# Substitutions in a nanobody against a bacterial DUF3791 domain-containing protein

The nanobody (VHH) covered a largely helical surface of a bacterial DUF3791 domain-containing protein. On this surface, methionine, leucine and tyrosine side chains offered nonpolar packing among lysines and acidic residues. None of the designs was made or assayed, and all structures and outcomes were computed.

Target sequence: MDEKSQIIYMQTRLTRLAAERWKMSLPQVATLFEEKGVYHYIAKMWDLFHVEGDLAVLDDVKQYLDAKGATCG

Starting nanobody sequence: EVQLVESGGGVVQPGGSLRLSCAASGFSISDYDMYWYRQAAGIERELIASIVGDDIKQYVDSVKGRFTISRDNSENTMYLQMNSLRAEDTGLYYCTADKLTYSRGTTTIIEYWGQGTLVTVSS

The two are predicted to dock like this:
């Protein structure tokens, strides 16, 4: 599996994980992640994120969203 | 015209220090997320550090405790302080800045890259 496909797979997993843990619908999370650039951020940070567990990545994403002024959870 | 220009690279002995600068022109870095990458010969470019906002700094494990990313918005410049340098840190160091705008359900990404500054750590 090439790196681009691995990144897309993580983006998908993080969307589902955020929906579950933050009690949001999948469309709500997808809109938030697109609007605030979370998908781009995951791709940019891939070298760090791919060696972390998904919950740790989600925590990093939450810190990023907080810095962008998002209110989640 | 938009530019990112890296400087501060050079030849240094193991254990030494260097401070890299990434000077931006044509835009304000305060609106951007910024990153340092490095590329050693024969290896794909790798992220080493990021700064989001004023205080969210992250590092890959290989440089934690040795490198410090910072920025000075008044000088429109990002920095990478590199301490305890090792031969493995040899490479071309790039800075990059990105910003996202969201309008009418579409995200547009503005991304700039510098040309790189060479760091050689050799005994």
């Amino acid at each position: 599996m090439d790196e681009k496909s691995q990144i897309i797979y993580m983006q998908t997993r993080l969307t589902r994980l955020a929906a579950e843990r933050w009690k949001m619908s999948l469309p709500q999370v997808a809109t938030l992640f697109e609007e605030k650039g979370v998908y781009h951020y995951i791709a940019k940070m891939w070298d760090l994120f791919h060696v972390e567990g998904d919950l740790a990545v989600l925590d990093d994403v939450k810190q990023y969203l907080d810095a962008k002024g998002a209110t989640c959870g | 015209e938009v530019q990112l220009v890296e400087s501060g690279g050079g030849v240094v002995q193991p254990g030494g220090s260097l401070r890299l600068s990434c000077a931006a022109s044509g835009f304000s870095i305060s609106d951007y997320d910024m990153y340092w990458y490095r590329q050693a010969a024969g290896i794909e470019r790798e992220l080493i550090a990021s700064i989001v906002g004023d205080d969210i700094k992250q590092y890959v494990d290989s440089v934690k405790g040795r490198f410090t990313i910072s920025r000075d918005n008044s000088e429109n410049t990002m920095y990478l302080q590199m301490n305890s340098l090792r031969a493995e840190d040899t490479g071309l160091y790039y800075c990059t800045a990105d910003k996202l705008t969201y309008s009418r359900g579409t995200t547009t990404i503005i991304e700039y890259w510098g040309q790189g500054t060479l760091v050689t750590v050799s005994s």

Residues were numbered sequentially along each chain, without an antibody numbering scheme. In the starting model, binder Tyr35, Leu47, Ser50 and Gln58 surrounded target Met45. CDR2 reached target Asp60, Gln63 and Tyr64, while CDR3 ran along the target from Glu34 to Lys44. Salt bridges joined binder Asp33 to target Lys68, and binder Asp98 and Glu111 to target Lys44.

All substitutions were in the binder. Each variant was built on and compared with the working design, the highest-ranked sequence up to that point.

## 1. Tyr59→Arg

Tyr59 in CDR2 only grazed target Leu48. With arginine there, predicted affinity was essentially unchanged, and tyrosine was retained. Arg59 packed against target Leu48, and binder Lys57 gained contacts, but binder Ile56 and Gln58 lost their packing. These gains and losses may have cancelled.

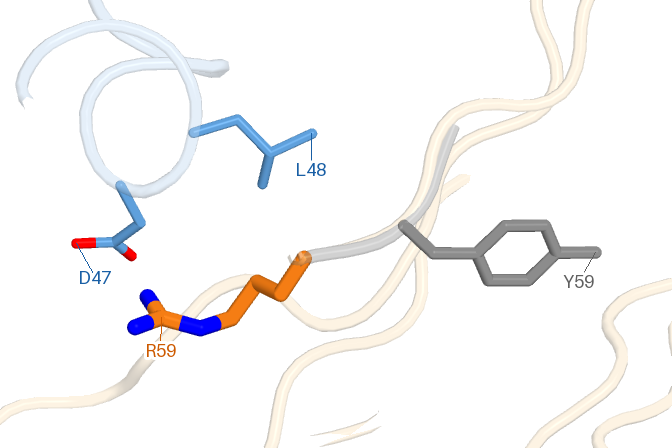
Tyr59→Arg near target Asp47 and Leu48, with the old side chain in gray, the new one in orange and target residues in blue. The close-ups each come from a single predicted structure, whose polar contacts are dashed; only those that persist from model to model count as bonds in the text.

## 2. Asp33→Leu

Asp33 in CDR1 formed a salt bridge with target Lys68. The leucine variant ranked far lower and was discarded. It could not be placed reliably on the target. Leucine is similar to aspartate in shape but uncharged, so loss of the ion pair was a likely cause.

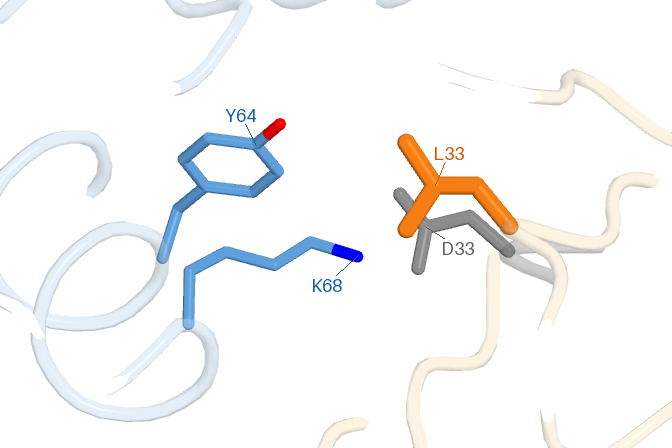
Asp33→Leu overlaid on the working design's pose, with target Tyr64 and Lys68.

## 3. Tyr35→Arg

The ring of Tyr35, in CDR1, lay against target Lys44 and Met45. Predicted affinity decreased sharply with arginine, which was not kept. No dependable model of the complex emerged, but the substitution would remove a flat packing surface and bring a positive charge close to the target lysine.

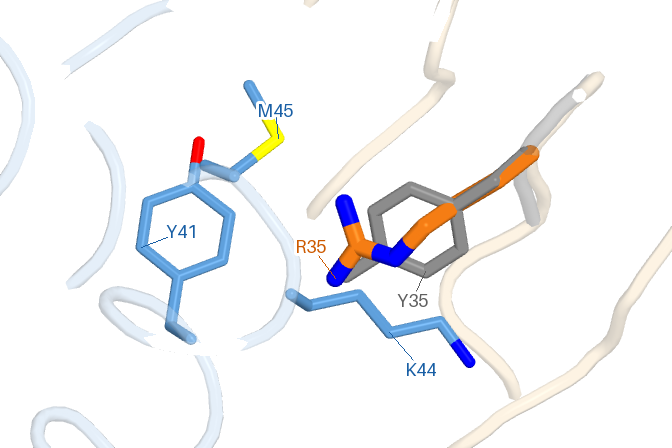
Tyr35→Arg superimposed on the working design's pose, with target Tyr41, Lys44 and Met45.

## 4. Asp33→Tyr and Tyr35→Asp

This variant altered both the CDR1 salt bridge to target Lys68 and the ring resting on target Lys44 and Met45. It ranked far below the working design and was dropped. Its binding geometry was uncertain, and the effects could not be separated. CDR1 still held an aspartate and a tyrosine, which suggested that their placement mattered beyond overall charge.

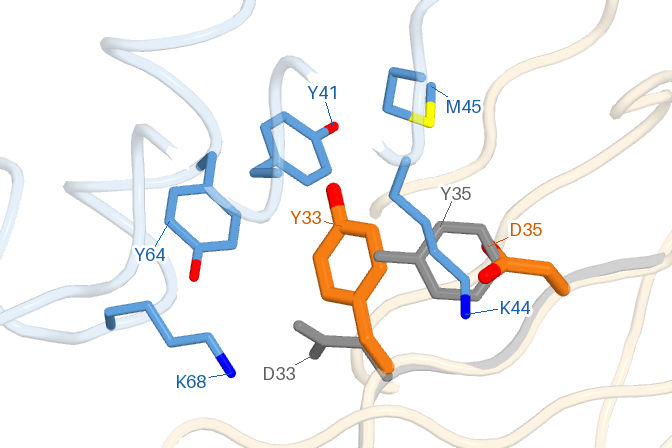
Asp33→Tyr and Tyr35→Asp laid onto the working design's pose, with target Tyr41, Lys44, Met45, Tyr64 and Lys68.

## 5. Asp98→Arg

Asp98 in CDR3 hydrogen-bonded to target His40 and paired with target Lys44. The modelled interaction became much weaker with arginine, so aspartate stayed. The prediction gave no trustworthy arrangement of the chains. A long, positive side chain probably repelled the target lysine, crowded the site, or both.

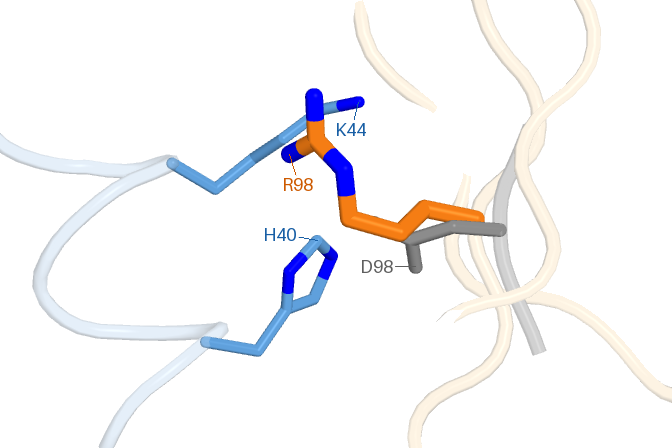
Asp98→Arg overlaid on the working design's pose, with target His40 and Lys44.

## 6. Tyr35→Trp and Ile109→Leu

Tyr35 in CDR1 contacted target Lys44 and Met45, and Ile109 in CDR3 contacted target His40. The variant ranked about level with the working design and was not adopted. Both new residues preserved those contacts, and Trp35 also reached target Tyr41, while binder Tyr37 and Ser50 lost packing. A larger aromatic ring thus appeared tolerable, at least alongside Leu109.

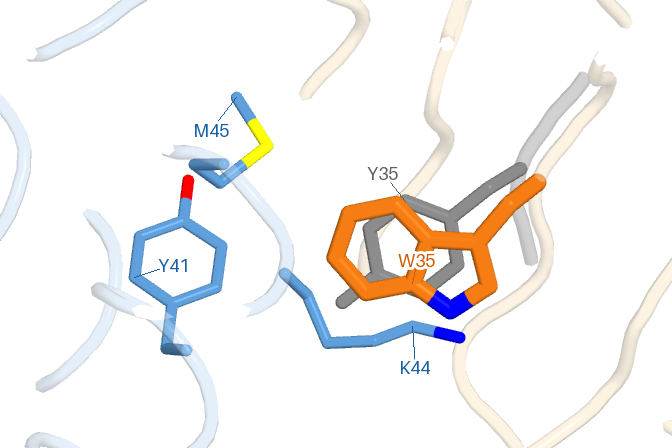
Tyr35→Trp with target Tyr41, Lys44 and Met45.

## 7. Ile56→Leu

Ile56 in CDR2 rested against target Gln63. Predicted affinity increased greatly with leucine, and this variant became the working design.

Leu56 kept that contact and extended to target Tyr64 and Ala67. A backbone hydrogen bond formed between binder Asp54 and target Ala67, and binder Tyr102 and Thr107 gained contacts with target Glu34, although binder Leu100 drew away from target Gly37. Leucine branches farther from the backbone than isoleucine, which probably placed its methyl groups better against the target helix.

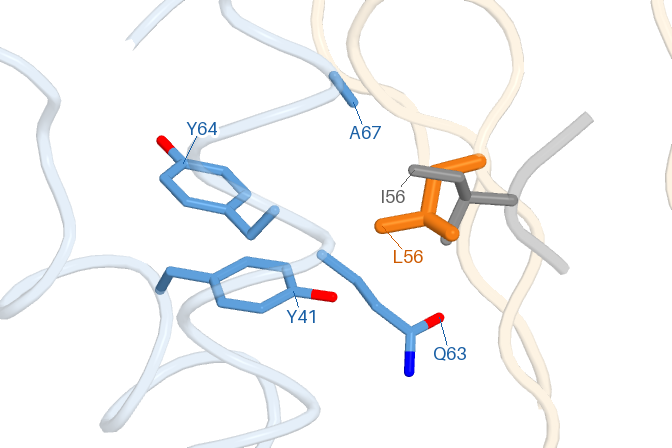
Ile56→Leu with target Tyr41, Gln63, Tyr64 and Ala67.

## 8. Gln58→Tyr

Gln58 in CDR2 lay against target Met45 and Leu48 and hydrogen-bonded to target Asp60. Tyrosine was expected to hurt binding and was not carried forward. Tyr58 preserved those interactions, but binder Asp54 and Leu56 both lost contact with target Ala67. Accommodating the rigid ring may have displaced the neighbouring part of CDR2.

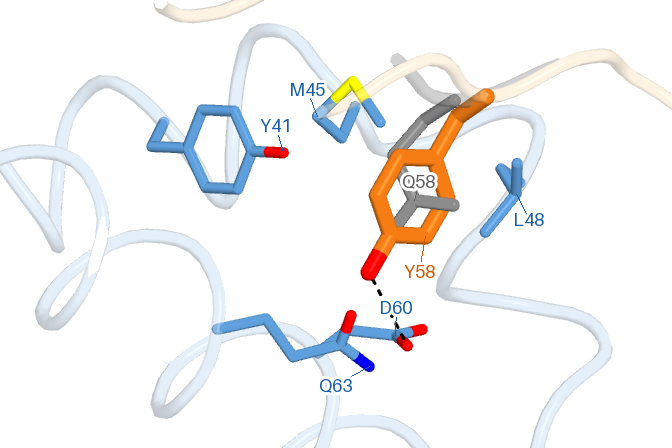
Gln58→Tyr with target Tyr41, Met45, Leu48, Asp60 and Gln63.

## 9. Asp33→Tyr

Asp33, the CDR1 partner of target Lys68, was changed to tyrosine, this time with binder Tyr35 intact. A large decrease in predicted affinity followed, and the working design stood. The complex was too uncertain for contacts to be assigned. Aliphatic and aromatic replacements had now both fared poorly, pointing to a need for the carboxylate.

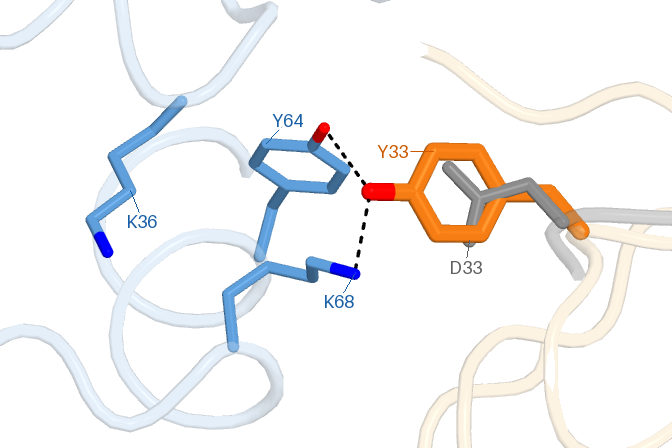
Asp33→Tyr with target Lys36, Tyr64 and Lys68.

## 10. Asp54→Glu

The backbone of Asp54, in CDR2, hydrogen-bonded to that of target Ala67. Glutamate made little difference to the ranking and was not retained. Glu54 had no persistent contact with the target, and minor contacts shifted elsewhere. The backbone bond therefore seemed dispensable.

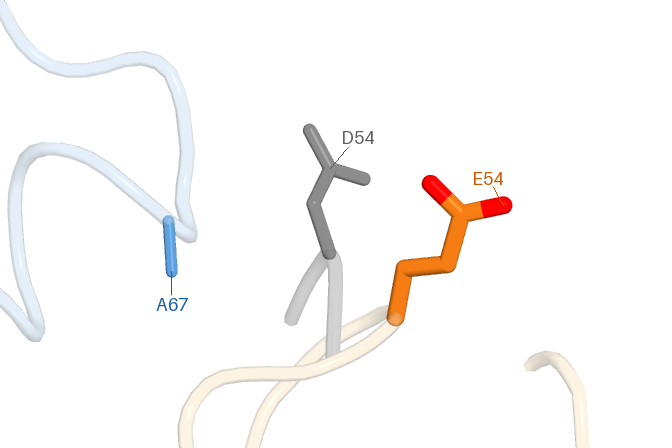
Asp54→Glu with target Ala67.

## 11. Ser50→Arg

Ser50 in CDR2 sat against target Met45. The arginine variant ranked much lower and was set aside. No reliable binding mode was found. Serine occupied little room among the binder residues surrounding the methionine, and a long, charged side chain probably could not fit there.

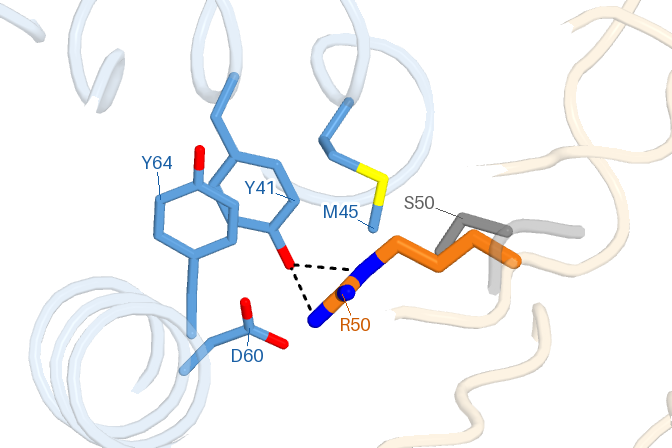
Ser50→Arg with target Tyr41, Met45, Asp60 and Tyr64.

## 12. Asp98→Leu

Leucine replaced the CDR3 aspartate that made polar contacts with target His40 and Lys44. The modelled interaction was about as strong as before, and Asp98 remained in the working design.

Leu98 packed against the same target residues. Elsewhere, contacts with target Ala67 disappeared, while packing was gained at target Gly37 and Asp47. Nonpolar contact may have offset the lost salt bridge, suggesting that the earlier arginine was penalized more for its own charge or size than for removing the acid.

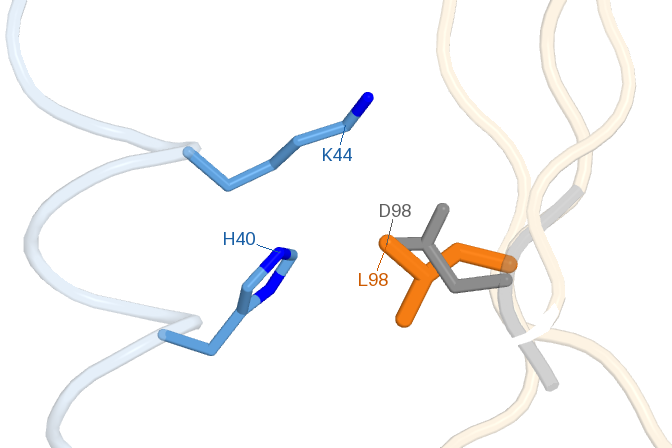
Asp98→Leu with target His40 and Lys44.

## 13. Leu100→Val

In the working design, Leu100 of CDR3 made only glancing contact with target Lys36, Gly37, His40 and Tyr64. Valine increased predicted affinity and was carried forward. Val100 settled against target Gly37 and His40, although binder Asp54 and Thr107 lost backbone hydrogen bonding. Because glycine lacks a side chain, a compact residue branching near its own backbone may have fitted this patch more closely.

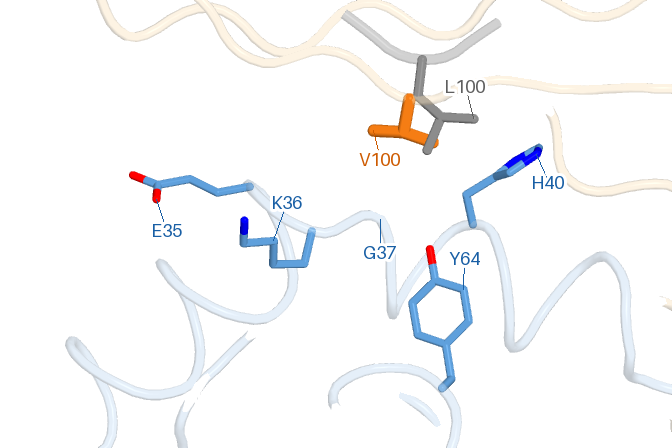
Leu100→Val with target Glu35, Lys36, Gly37, His40 and Tyr64.

## 14. Gln58→Lys and Val100→Ile

Gln58 in CDR2 now hydrogen-bonded to target Tyr41 and touched target Met45 and Leu48, while Val100 in CDR3 covered target Gly37 and His40. The double variant ranked higher and became the working design.

Lys58 stayed against target Met45, formed a salt bridge with target Asp60 and hydrogen-bonded to target Gln63. Ile100 kept the contacts of valine. Binder Glu44 came near target Glu3, a potentially repulsive pairing. The new salt bridge was a plausible source of the gain, but neither substitution was examined alone.

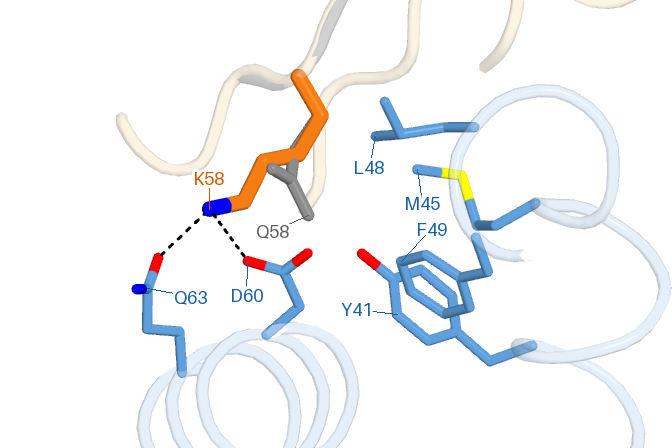
Gln58→Lys with target Tyr41, Met45, Leu48, Phe49, Asp60 and Gln63.

## 15. Tyr35→Val and Asp98→Phe

Tyr35 in CDR1 packed against target Lys44 and Met45, and Asp98 in CDR3 engaged target His40 and Lys44. Together, the substitutions weakened the modelled interaction, and neither was kept. Val35 made no lasting contact, Phe98 leaned on target Lys44, and binder Tyr37 lost its hydrogen bond to that lysine's backbone. Valine was probably too short to replace the ring, though phenylalanine may also have contributed.

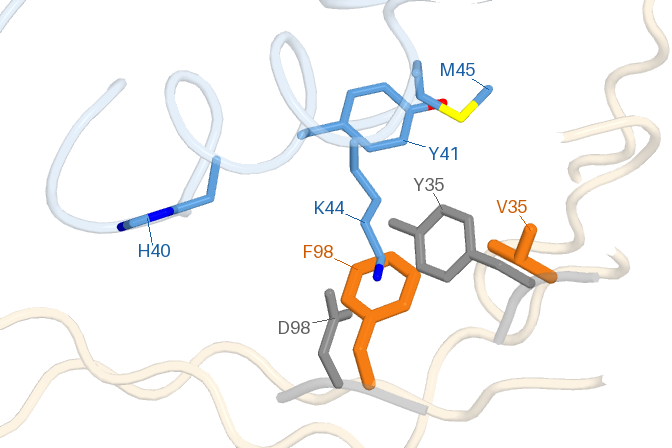
Tyr35→Val and Asp98→Phe with target His40, Tyr41, Lys44 and Met45.

## 16. Val52→Leu and Leu56→Tyr

Within CDR2, Val52 touched target Tyr64, and Leu56 touched target Gln63 and Tyr64. Predicted affinity decreased steeply, and the pair was rejected. Leu52 added contact with target Tyr41, while Tyr56 hydrogen-bonded to target Asp60 but no longer packed against target Tyr64. Binder Lys58 lost its hydrogen bond to target Gln63. Enlarging both residues may have crowded this region, although their separate effects were unresolved.

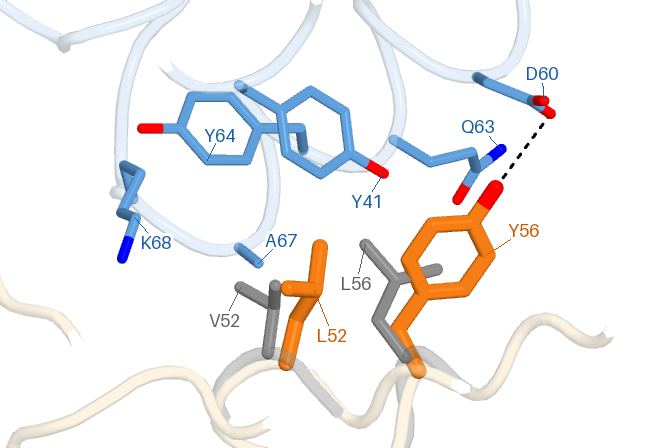
Val52→Leu and Leu56→Tyr with target Tyr41, Asp60, Gln63, Tyr64, Ala67 and Lys68.

## 17. Leu56→Ile and Ile100→Gly

Leu56 in CDR2 lay across target Gln63 and Tyr64, and Ile100 in CDR3 across target Gly37 and His40. The variant ranked lower, leaving the working design in place. Ile56 reached only target Gln63, and Gly100 had no stable contact. Reduced packing was the likely cause, consistent with variant 7, but the cost of glycine alone was unknown.

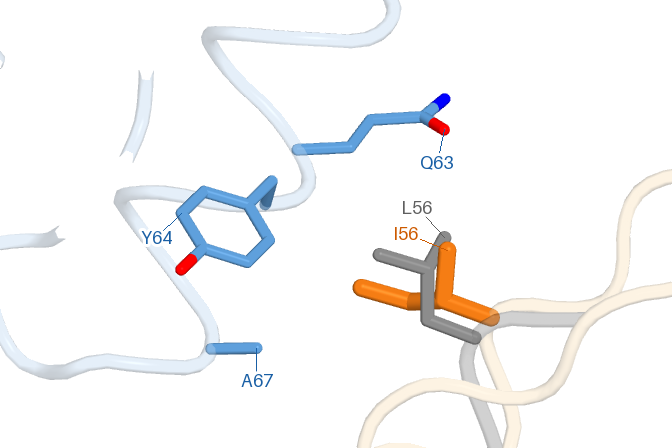
Leu56→Ile with target Gln63, Tyr64 and Ala67.

## 18. Thr107→Ala

Thr107 in CDR3 packed against target Glu34 and hydrogen-bonded to its backbone and side chain. Alanine was expected neither to help nor to hurt appreciably, and threonine was kept. Ala107 retained the packing without the hydrogen bonds, and binder Tyr102 lost its hydrogen bond to target Glu35. These bonds may have offered little advantage over bonding to water.

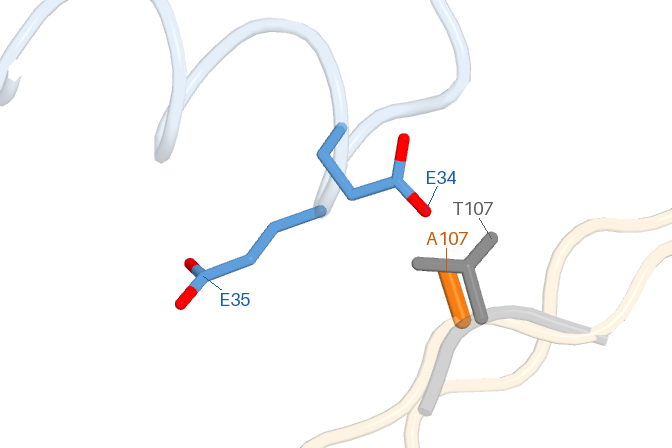
Thr107→Ala with target Glu34 and Glu35.

## Final design and preferences of the target

Variant 14 was the best overall and ranked far above the starting design, with a confidently predicted interface. It carried Ile56→Leu, Gln58→Lys and Leu100→Ile.

Final nanobody sequence: EVQLVESGGGVVQPGGSLRLSCAASGFSISDYDMYWYRQAAGIERELIASIVGDDLKKYVDSVKGRFTISRDNSENTMYLQMNSLRAEDTGLYYCTADKITYSRGTTTIIEYWGQGTLVTVSS

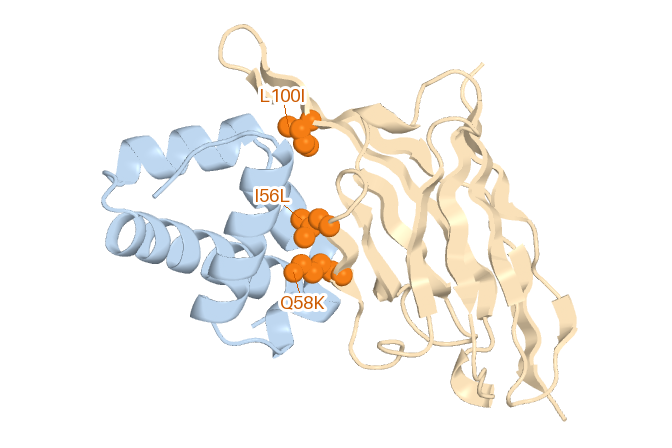
The whole final complex, with the target in pale blue, the binder in pale orange and side chains that differ from the start as orange spheres.

The predictions favored an aspartate at binder position 33 opposite target Lys68, an aromatic ring at position 35 over target Lys44 and Met45, and a small residue at position 50 beside target Met45. They also favored closely fitted aliphatic side chains: leucine at binder position 56 against target Gln63 and Tyr64, and valine or isoleucine at position 100 against target Gly37 and His40. Lysine at binder position 58, facing target Asp60, was favored in combination with Ile100. Binder positions 54, 59 and 107 tolerated the replacements tried, and position 98 accepted either aspartate or leucine.

The predictions disfavored removing the acid at binder position 33, placing tyrosine at 58, and introducing arginine at 35, 50 or 98, near target Lys44 and Met45. Paired substitutions that enlarged binder residues 52 and 56, or that included a much smaller side chain at 35 or 100, also ranked lower. Overall, the modelled interface favored complementary charges and snug nonpolar packing over added bulk.